# Mutating an antibody against a Gracilimonas response regulator

How does an antibody grip a surface that is oily in one place and charged right beside it? This site on a response regulator from Gracilimonas mixes hydrophobic helix side chains with loops bearing acidic, basic and aromatic groups. A binder has to cover the greasy parts without leaving polar groups stripped of water and short of partners.

The target sequence, possibly one domain of the protein: MMSSKPVILYIDDEHINLFLFGRLMDKYFEVLTASSGPEGLRKLDEHPEIKVVITDLRMPKMDGLEFVEKAKSKFNDRPYLILSGFEKSDEVKEAIDEGLVQEYIQKPYSSEVVANRILESIPS

The starting antibody Fv: VH: QVQLVQSGAEVKKPGASVKVSCKASGYTFTNYYITWVRQAPGQGLEWMGWINPQYGITNYAQRLQGRVTMTTDTSTSTAYMELRSLRSDDTAVYYCARQPLSSRAPPEEREVPWGQGTLVTVSS VL: DIQMTQSPSSLSASVGDRVTITCRASQSIDSYLNWYQQKPGKAPKLLISADNIRASGVPSRFSGSGSGTDFTLTISSLQPDDFATYYCQQRYSLQGTFGQGTKLEIK

Structure prediction before any mutation:
């Protein structure tokens, strides 16, 4: 008897945002959270079952793009999405064009739309 | 230009309820949390809770659990705080404040504007 | 809940003095701390966010420092407009708790 809910990882340095995302996505996914890029990398090491990684863009010390670069260098078999409250920068556009980042989603978000985008990103 | 305008002062008897409004203008209402804070005469600031207007998700101070309800009406950009079963020690000025989604947002998004306050007096 | 303890609870100082107000958290809050100024009869006003970032329009004589559990607000040279009550607030947890306040009075 196993849950079929995919496991996802969300990284955001704001604990309120981690709580909010977990509450909104709980019925679709098993949500793991990390409050920093380094914690996110540890979670990826510890949880090979993570299907999708979603990260905030602006975080202290290791921002979302740097996190994705480091994470993908070791865990390149799953999609990486950015969820940000800012307009898409040229740097982010380039990361998408190069396949580093699969998708950029702007805050605030519809939970159902974001959940569907995450589900669609899981390789079949 | 960002403004939070609160409803007027109220006088209540013990056991009654009060509902304070906070009308927001000058920004996209759903992009920020609304936090409620109260201050009894001659006392410090007491955090009461917050609401995310996009999702209606709330978090309340433990000592107010069961007596407080925070809501929003996004069509009028108005937040509400209702406190029930009033006691004399609920006499305070009640403030709403806009809280950013991230403490590391750009300077213009990090501001914390406050309403002017609403005096609620509870006396027998 | 994370408790925020301010000290001193009050102090008297003269125009031109350097003043230091401290705030201690009961557990690490990284740098997720705000400082507010409140004058009698007015709503609080944000001075410092994320421990050390001044809000728009806040004079450079106000500075914040610290991390983890111990935080300091410094006013390098007091002006008449600075006599007020100061509060810290942690924004690390879901409970945005305040310190008890520090009342700064003219000597």
């Amino acid at each position: 008897m196993m849950s079929s809910k995919p496991v996802i990882l969300y990284i955001d340095d704001e604990h309120i945002n981690l709580f909010l995302f977990g509450r909104l996505m709980d019925k679709y996914f098993e949500v793991l959270t990390a409050s920093s890029g380094p914690e996110g990398l540890r979670k990826l090491d510890e949880h090979p079952e993570i299907k999708v990684v979603i990260t905030d863009l602006r975080m202290p010390k290791m921002d979302g793009l740097e996190f994705v670069e480091k994470a993908k260098s070791k865990f390149n078999d799953r999609p990486y999405l950015i969820l940000s409250g800012f307009e898409k920068s040229d740097e982010v556009k380039e990361a998408i064009d190069e396949g580093l980042v699969q998708e950029y989603i702007q805050k605030p978000y519809s939970s159902e739309v974001v959940a569907n985008r995450i589900l669609e990103s899981i390789p079949s | 230009q960002v403004q939070l305008v609160q409803s007027g002062a109220e006088v209540k008897k013990p056991g009654a309820s009060v509902k304070v409004s906070c009308k927001a203008s000058g920004y996209t209402f759903t992009n920020y949390y609304i936090t409620w804070v109260r201050q009894a005469p001659g006392q410090g600031l007491e955090w009461m809770g917050w609401i995310n207007p996009q999702y209606g998700i709330t978090n309340y101070a433990q000592r107010l659990q069961g007596r407080v309800t925070m809501t929003t009406d996004t069509s009028t950009s108005t937040a509400y705080m209702e406190l029930r079963s009033l006691r004399s020690d609920d006499t305070a000025v009640y403030y709403c404040a806009r809280q950013p989604l991230s403490s590391r947002a750009p300077p213009e998004e990090r501001e914390v504007p406050w309403g002017q306050g609403t005096l609620v007096t509870v006396s027998s | 809940d994370i408790q925020m303890t301010q000290s001193p609870s009050s102090l008297s100082a003269s125009v031109g003095d350097r003043v230091t107000i401290t705030c201690r958290a009961s557990q690490s809050i990284d740098s997720y701390l705000n400082w507010y100024q409140q004058k009698p009869g007015k709503a609080p006003k944000l001075l410092i966010s994320a421990d050390n970032i001044r809000a728009s329009g806040v004079p450079s004589r106000f500075s914040g420092s610290g991390s983890g559990t111990d935080f300091t607000l410094t006013i390098s040279s007091l002006q008449p407009d600075d006599f007020a009550t100061y509060y810290c607030q942690q924004r690390y947890s879901l409970q945005g708790t305040f310190g008890q306040g520090t009342k700064l009075e003219i000597k």

Binder residues are marked VH or VL and numbered sequentially along each chain, rather than by an antibody scheme. All structures and outcomes here are computed, not measured. Each trial makes a mutation in the reference, the best design so far, and is compared with it.

## Trial 1: VH E109→R

VH E109, in CDR-H3, only grazes target F86. Reversing its charge leaves predicted affinity about the same. The arginine forms a hydrogen bond to the backbone of target G85, but this brings no evident advantage, and the starting design remains the reference.

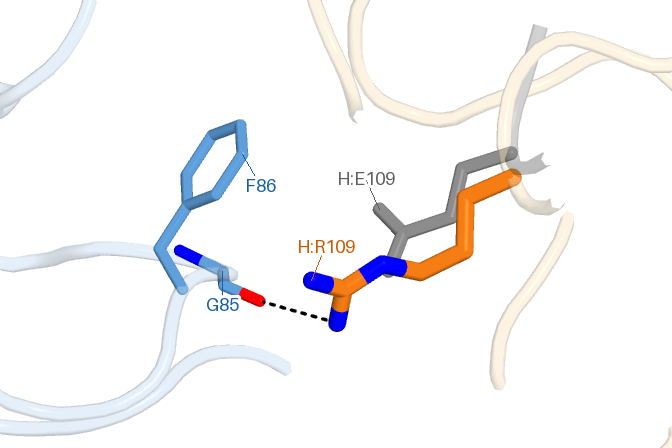
VH E109→R near target G85 and F86, with the old side chain in gray, the new one in orange and target residues in blue. These views use one predicted model apiece and draw its polar contacts as dashes; the discussion ignores those that don't recur across predictions.

## Trial 2: VH Q54→F

VH Q54, in CDR-H2, rests against target P108. With phenylalanine here, predicted affinity is higher. The partner is still P108, so the gain probably comes from the quality of the contact: a flat, nonpolar ring suits proline's hydrocarbon ring better than a polar amide does. This design becomes the reference.

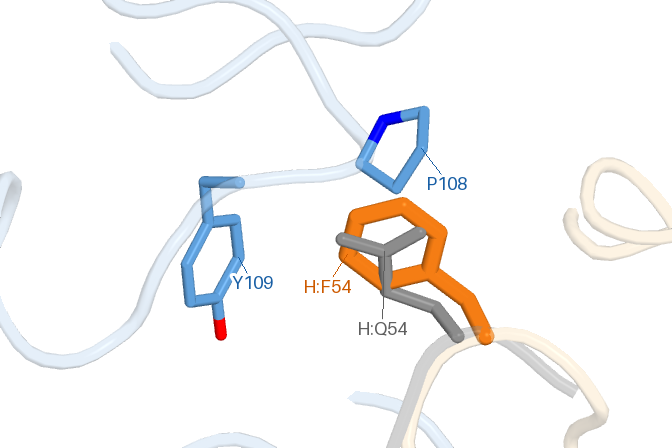
VH Q54→F beside target P108 and Y109.

## Trial 3: VH F54→H

Histidine now replaces the VH phenylalanine lying against target P108. The result is a poorer predicted binder. Histidine still reaches P108, while elsewhere VH R104 loses its salt bridge with target D13. Like glutamine, histidine is polar, which suggests that this position needs a hydrophobic surface as well as a ring shape. VH F54 stays.

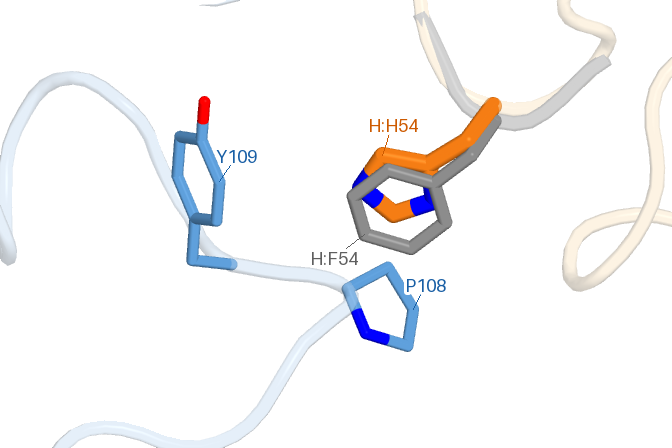
VH F54→H beside target P108 and Y109.

## Trial 4: VL R91→M

VL R91, in CDR-L3, has no consistent contact with the target in the reference. Methionine makes little difference to predicted affinity. It finds no lasting partner either, so there seems to be little to gain or lose in this pose. The arginine is kept.

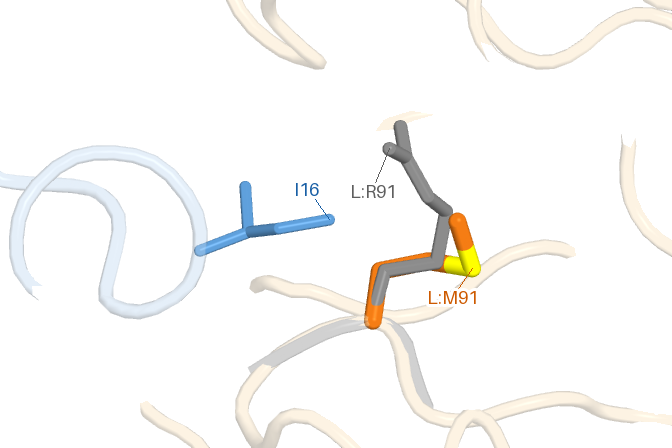
VL R91→M, shown with target I16.

## Trial 5: VH P106→L

VH P106 sets its CDR-H3 ring against target F86. Predicted affinity is lower with leucine. The new side chain only brushes target R58 and F86. The VH L101 backbone gains a hydrogen bond to target N17, but the salt bridge between VH R104 and target D13 disappears. Leucine may be the wrong shape to settle here, and the reference keeps its proline.

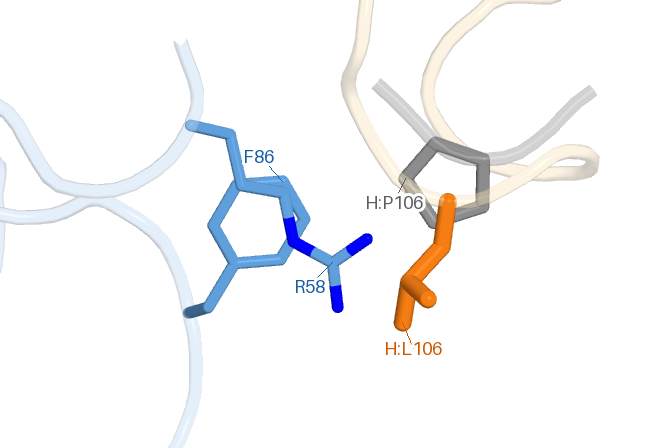
VH P106→L near target R58 and F86.

## Trial 6: VH Y55→K

VH Y55, in CDR-H2, touches target L24 and Y109 and forms a hydrogen bond to the Y109 backbone. The lysine variant is a far poorer predicted binder. It keeps the L24 contact but loses its hold on Y109, and neighboring VH F54 slides from target P108 to S110. A flexible, charged chain apparently cannot replace a ring that both covers nonpolar surface and positions a hydroxyl. The tyrosine stays.

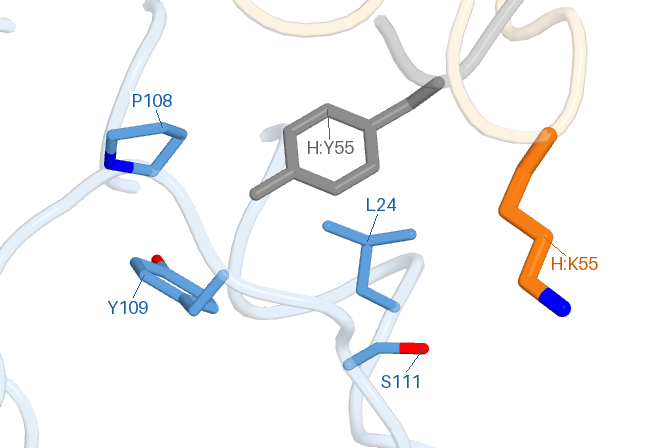
VH Y55→K among target L24, P108, Y109 and S111.

## Trial 7: VH Y33→V

VH Y33, in CDR-H1, leans on target I16 and makes a hydrogen bond to N17. Shrinking it to valine leaves predicted affinity roughly level. Valine hardly reaches I16, but VH W50 picks up target L20 and VH L101 picks up F86, perhaps in compensation. The salt bridge from VH R104 to target D13 is lost here too, so its loss alone is unlikely to explain the earlier declines. The reference is unchanged.

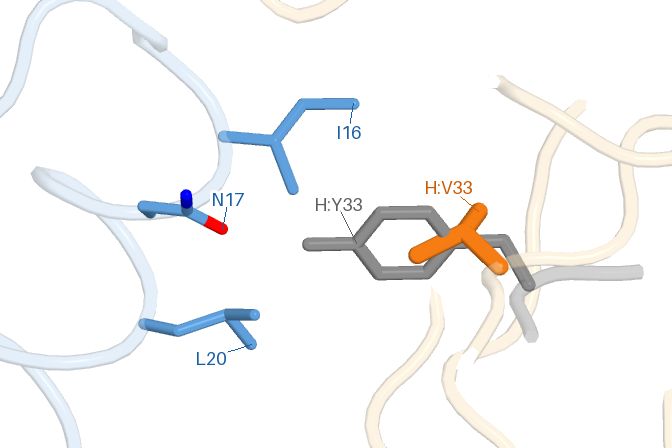
VH Y33→V near target I16, N17 and L20.

## Trial 8: VH N52→I

VH N52, in CDR-H2, makes only glancing contact with target L20. Isoleucine gives a better predicted binder. It nestles against both I16 and L20, about a helical turn apart, plausibly giving them a nonpolar cover that asparagine could not. VH T30, I57 and L101 also gain contacts with target P108, F19 and I16, respectively, although VH Y33 loses its hydrogen bond to target N17. The reference now carries VH Q54→F + N52→I.

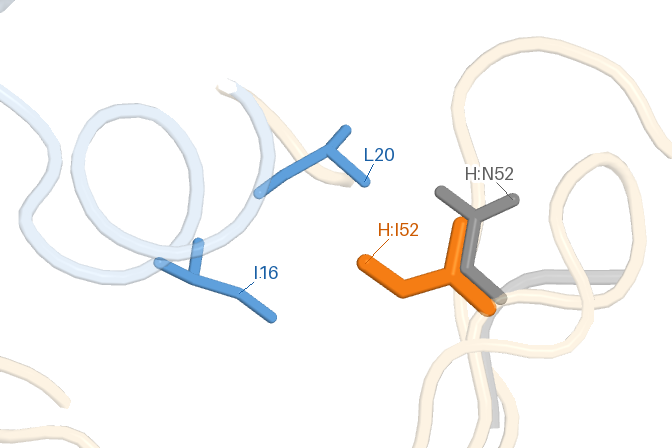
VH N52→I beside target I16 and L20.

## Trial 9: VH Y33→Q

In this reference, VH Y33 still lies against target I16. Changing it to glutamine lowers predicted affinity. Glutamine scarcely touches I16, and VH I52 loses that residue too; new hydrogen bonds to target E14 and H15 elsewhere do not make up the difference. Since valine is tolerated, albeit in an earlier reference, polarity beside the hydrophobic patch is a likelier problem than lost bulk. The mutation is dropped.

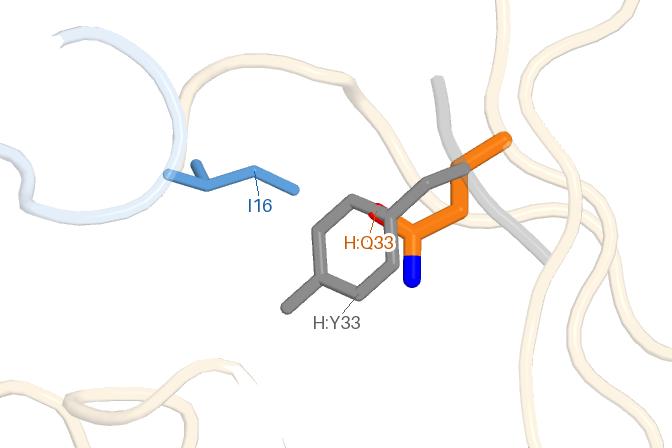
VH Y33→Q beside target I16.

## Trial 10: VL Y32→F

VL Y32, in CDR-L1, sits against target D13 and forms hydrogen bonds to its side chain and backbone. Without the hydroxyl, predicted affinity is essentially unchanged. Phenylalanine loses those bonds but touches both D13 and E14. The bonds may be worth little overall, since water can satisfy the same groups. The reference retains tyrosine.

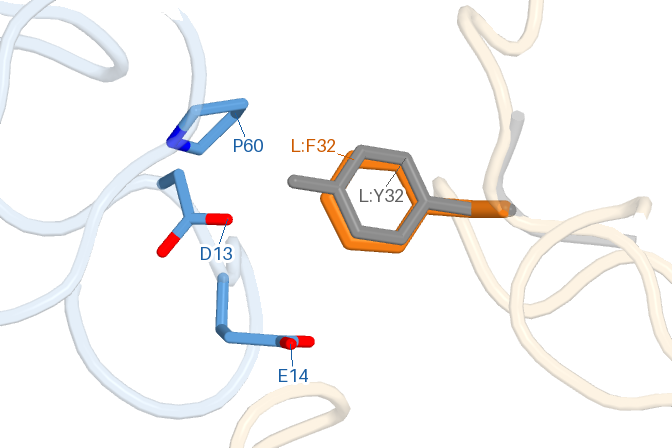
VL Y32→F near target D13, E14 and P60.

## Trial 11: VH L101→R

VH L101, in CDR-H3, contacts target I16, while its backbone makes a hydrogen bond to N17. The arginine variant is a comparable predicted binder. It gives up I16 but preserves the backbone bond, and VH Y33 regains its own bond to N17. Main-chain placement may matter more here than the side chain. Leucine remains.

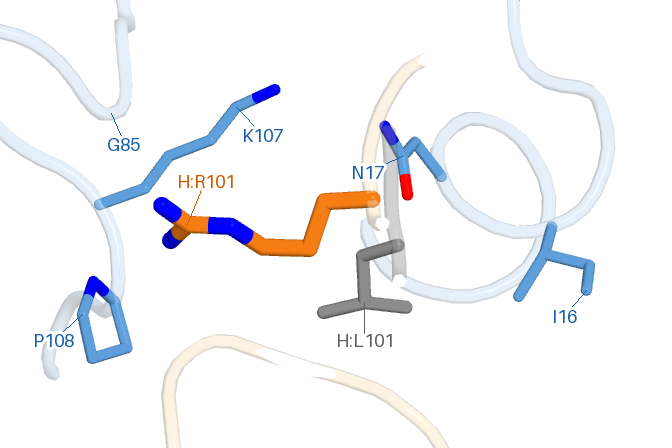
VH L101→R, shown with target I16, N17, G85, K107 and P108.

## Trial 12: VH A105→V

VH A105, also in CDR-H3, just skims target F86. Predicted affinity holds steady with valine. The larger side chain engages F86 no more closely, so its extra carbons probably bury little surface. The mutation is not carried forward.

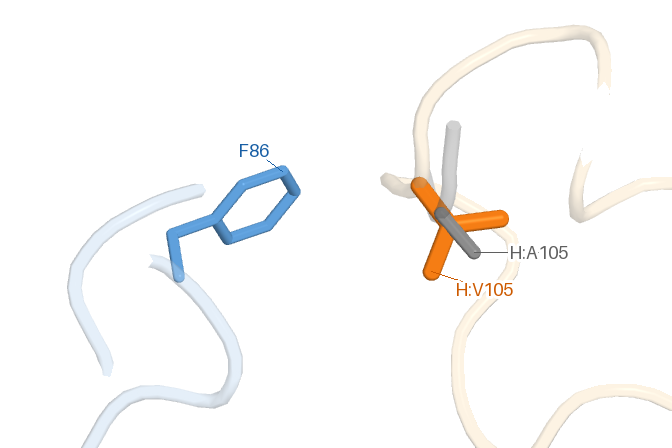
VH A105→V near target F86.

## Trial 13: VH Y33→K

Lysine takes the place of the VH tyrosine resting on target I16. Predicted affinity is much lower. Lysine makes only faint contact with I16, and VH L101 loses both its I16 contact and its backbone bond to target N17. Valine, glutamine and lysine all leave I16 largely untouched, yet fare progressively worse, which points to a cost for polarity and especially for an unpaired charge. VH Y33 stays.

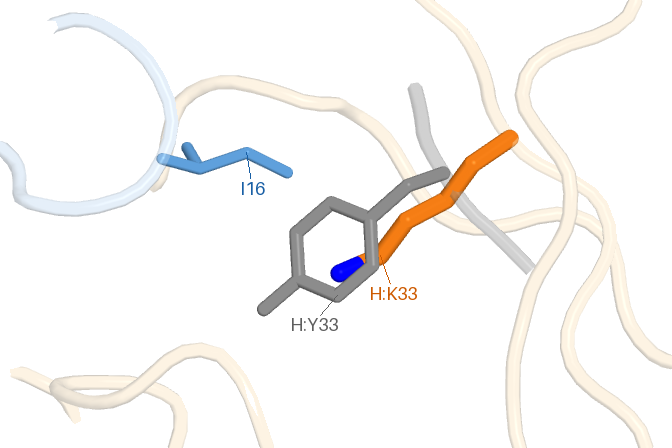
VH Y33→K beside target I16.

## Trial 14: VH P106→V

VH P106, still lying against target F86, is changed to valine. This design is a far better predicted binder and becomes the reference. Valine contacts both target R58 and F86. Nearby, VH S103 trades its hydrogen bonds with target E14 for bonds to D13 and the R58 backbone, and VH L101 settles against target N17.

Removing proline may let the loop rearrange, but leucine also removes it and fares worse. Valine's compact shape, branched close to the backbone, is the likelier advantage, with the caveat that leucine is tried without VH N52→I.

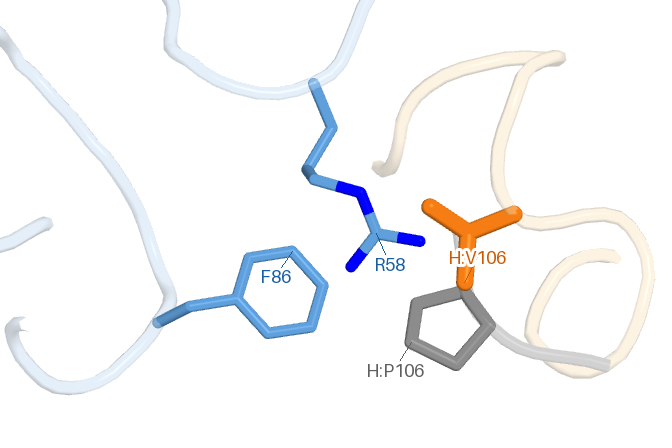
VH P106→V near target R58 and F86, with the old binder overlaid on the new pose.

## The design with VH N52→I + Q54→F + P106→V

The best design overall carries these three mutations. Its predicted affinity is much higher than that of the starting antibody, and its interface is modelled with confidence.

Its sequence: VH: QVQLVQSGAEVKKPGASVKVSCKASGYTFTNYYITWVRQAPGQGLEWMGWIIPFYGITNYAQRLQGRVTMTTDTSTSTAYMELRSLRSDDTAVYYCARQPLSSRAVPEEREVPWGQGTLVTVSS VL: DIQMTQSPSSLSASVGDRVTITCRASQSIDSYLNWYQQKPGKAPKLLISADNIRASGVPSRFSGSGSGTDFTLTISSLQPDDFATYYCQQRYSLQGTFGQGTKLEIK

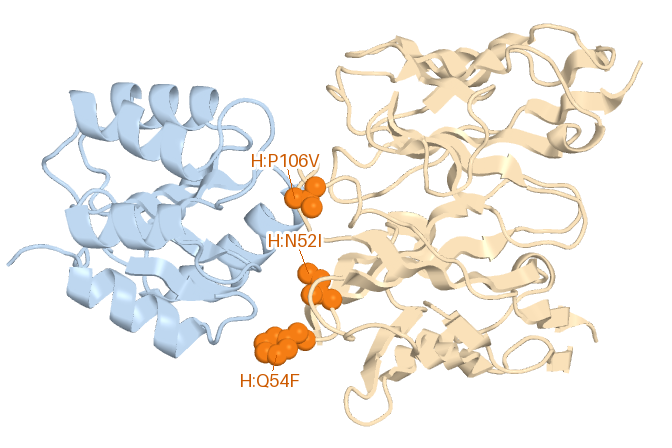
The whole final complex, with the target in pale blue, the binder in pale orange and the side chains that differ from the start as orange spheres.

## What this target wants from a binder

The predictions favor nonpolar cover over target I16, F19, L20 and L24, supplied by VH Y33, W50, I52, Y55 and I57 together with VL L94. Within that group, VH 52 does better with a branched hydrophobe than with an amide, and VH 55 is best left as the tyrosine that reaches the target Y109 backbone. Next door, target P108 prefers a nonpolar aromatic ring at VH 54.

In CDR-H3, the predictions favor a compact valine at VH 106 against target R58 and F86. The acidic edge finds polar partners in the final model: VH S103 and R104 meet target D13, while VH R110 and VL R91 pair with E14. How much these bonds contribute is uncertain. VL R91, for instance, is replaceable in an earlier pose, before that pairing forms.

The choices to avoid, by these predictions, are glutamine or lysine at VH 33, polar side chains at VH 54, lysine at VH 55 and leucine at VH 106. At this site, well-fitted hydrophobic contact appears to count for more than any single side-chain hydrogen bond.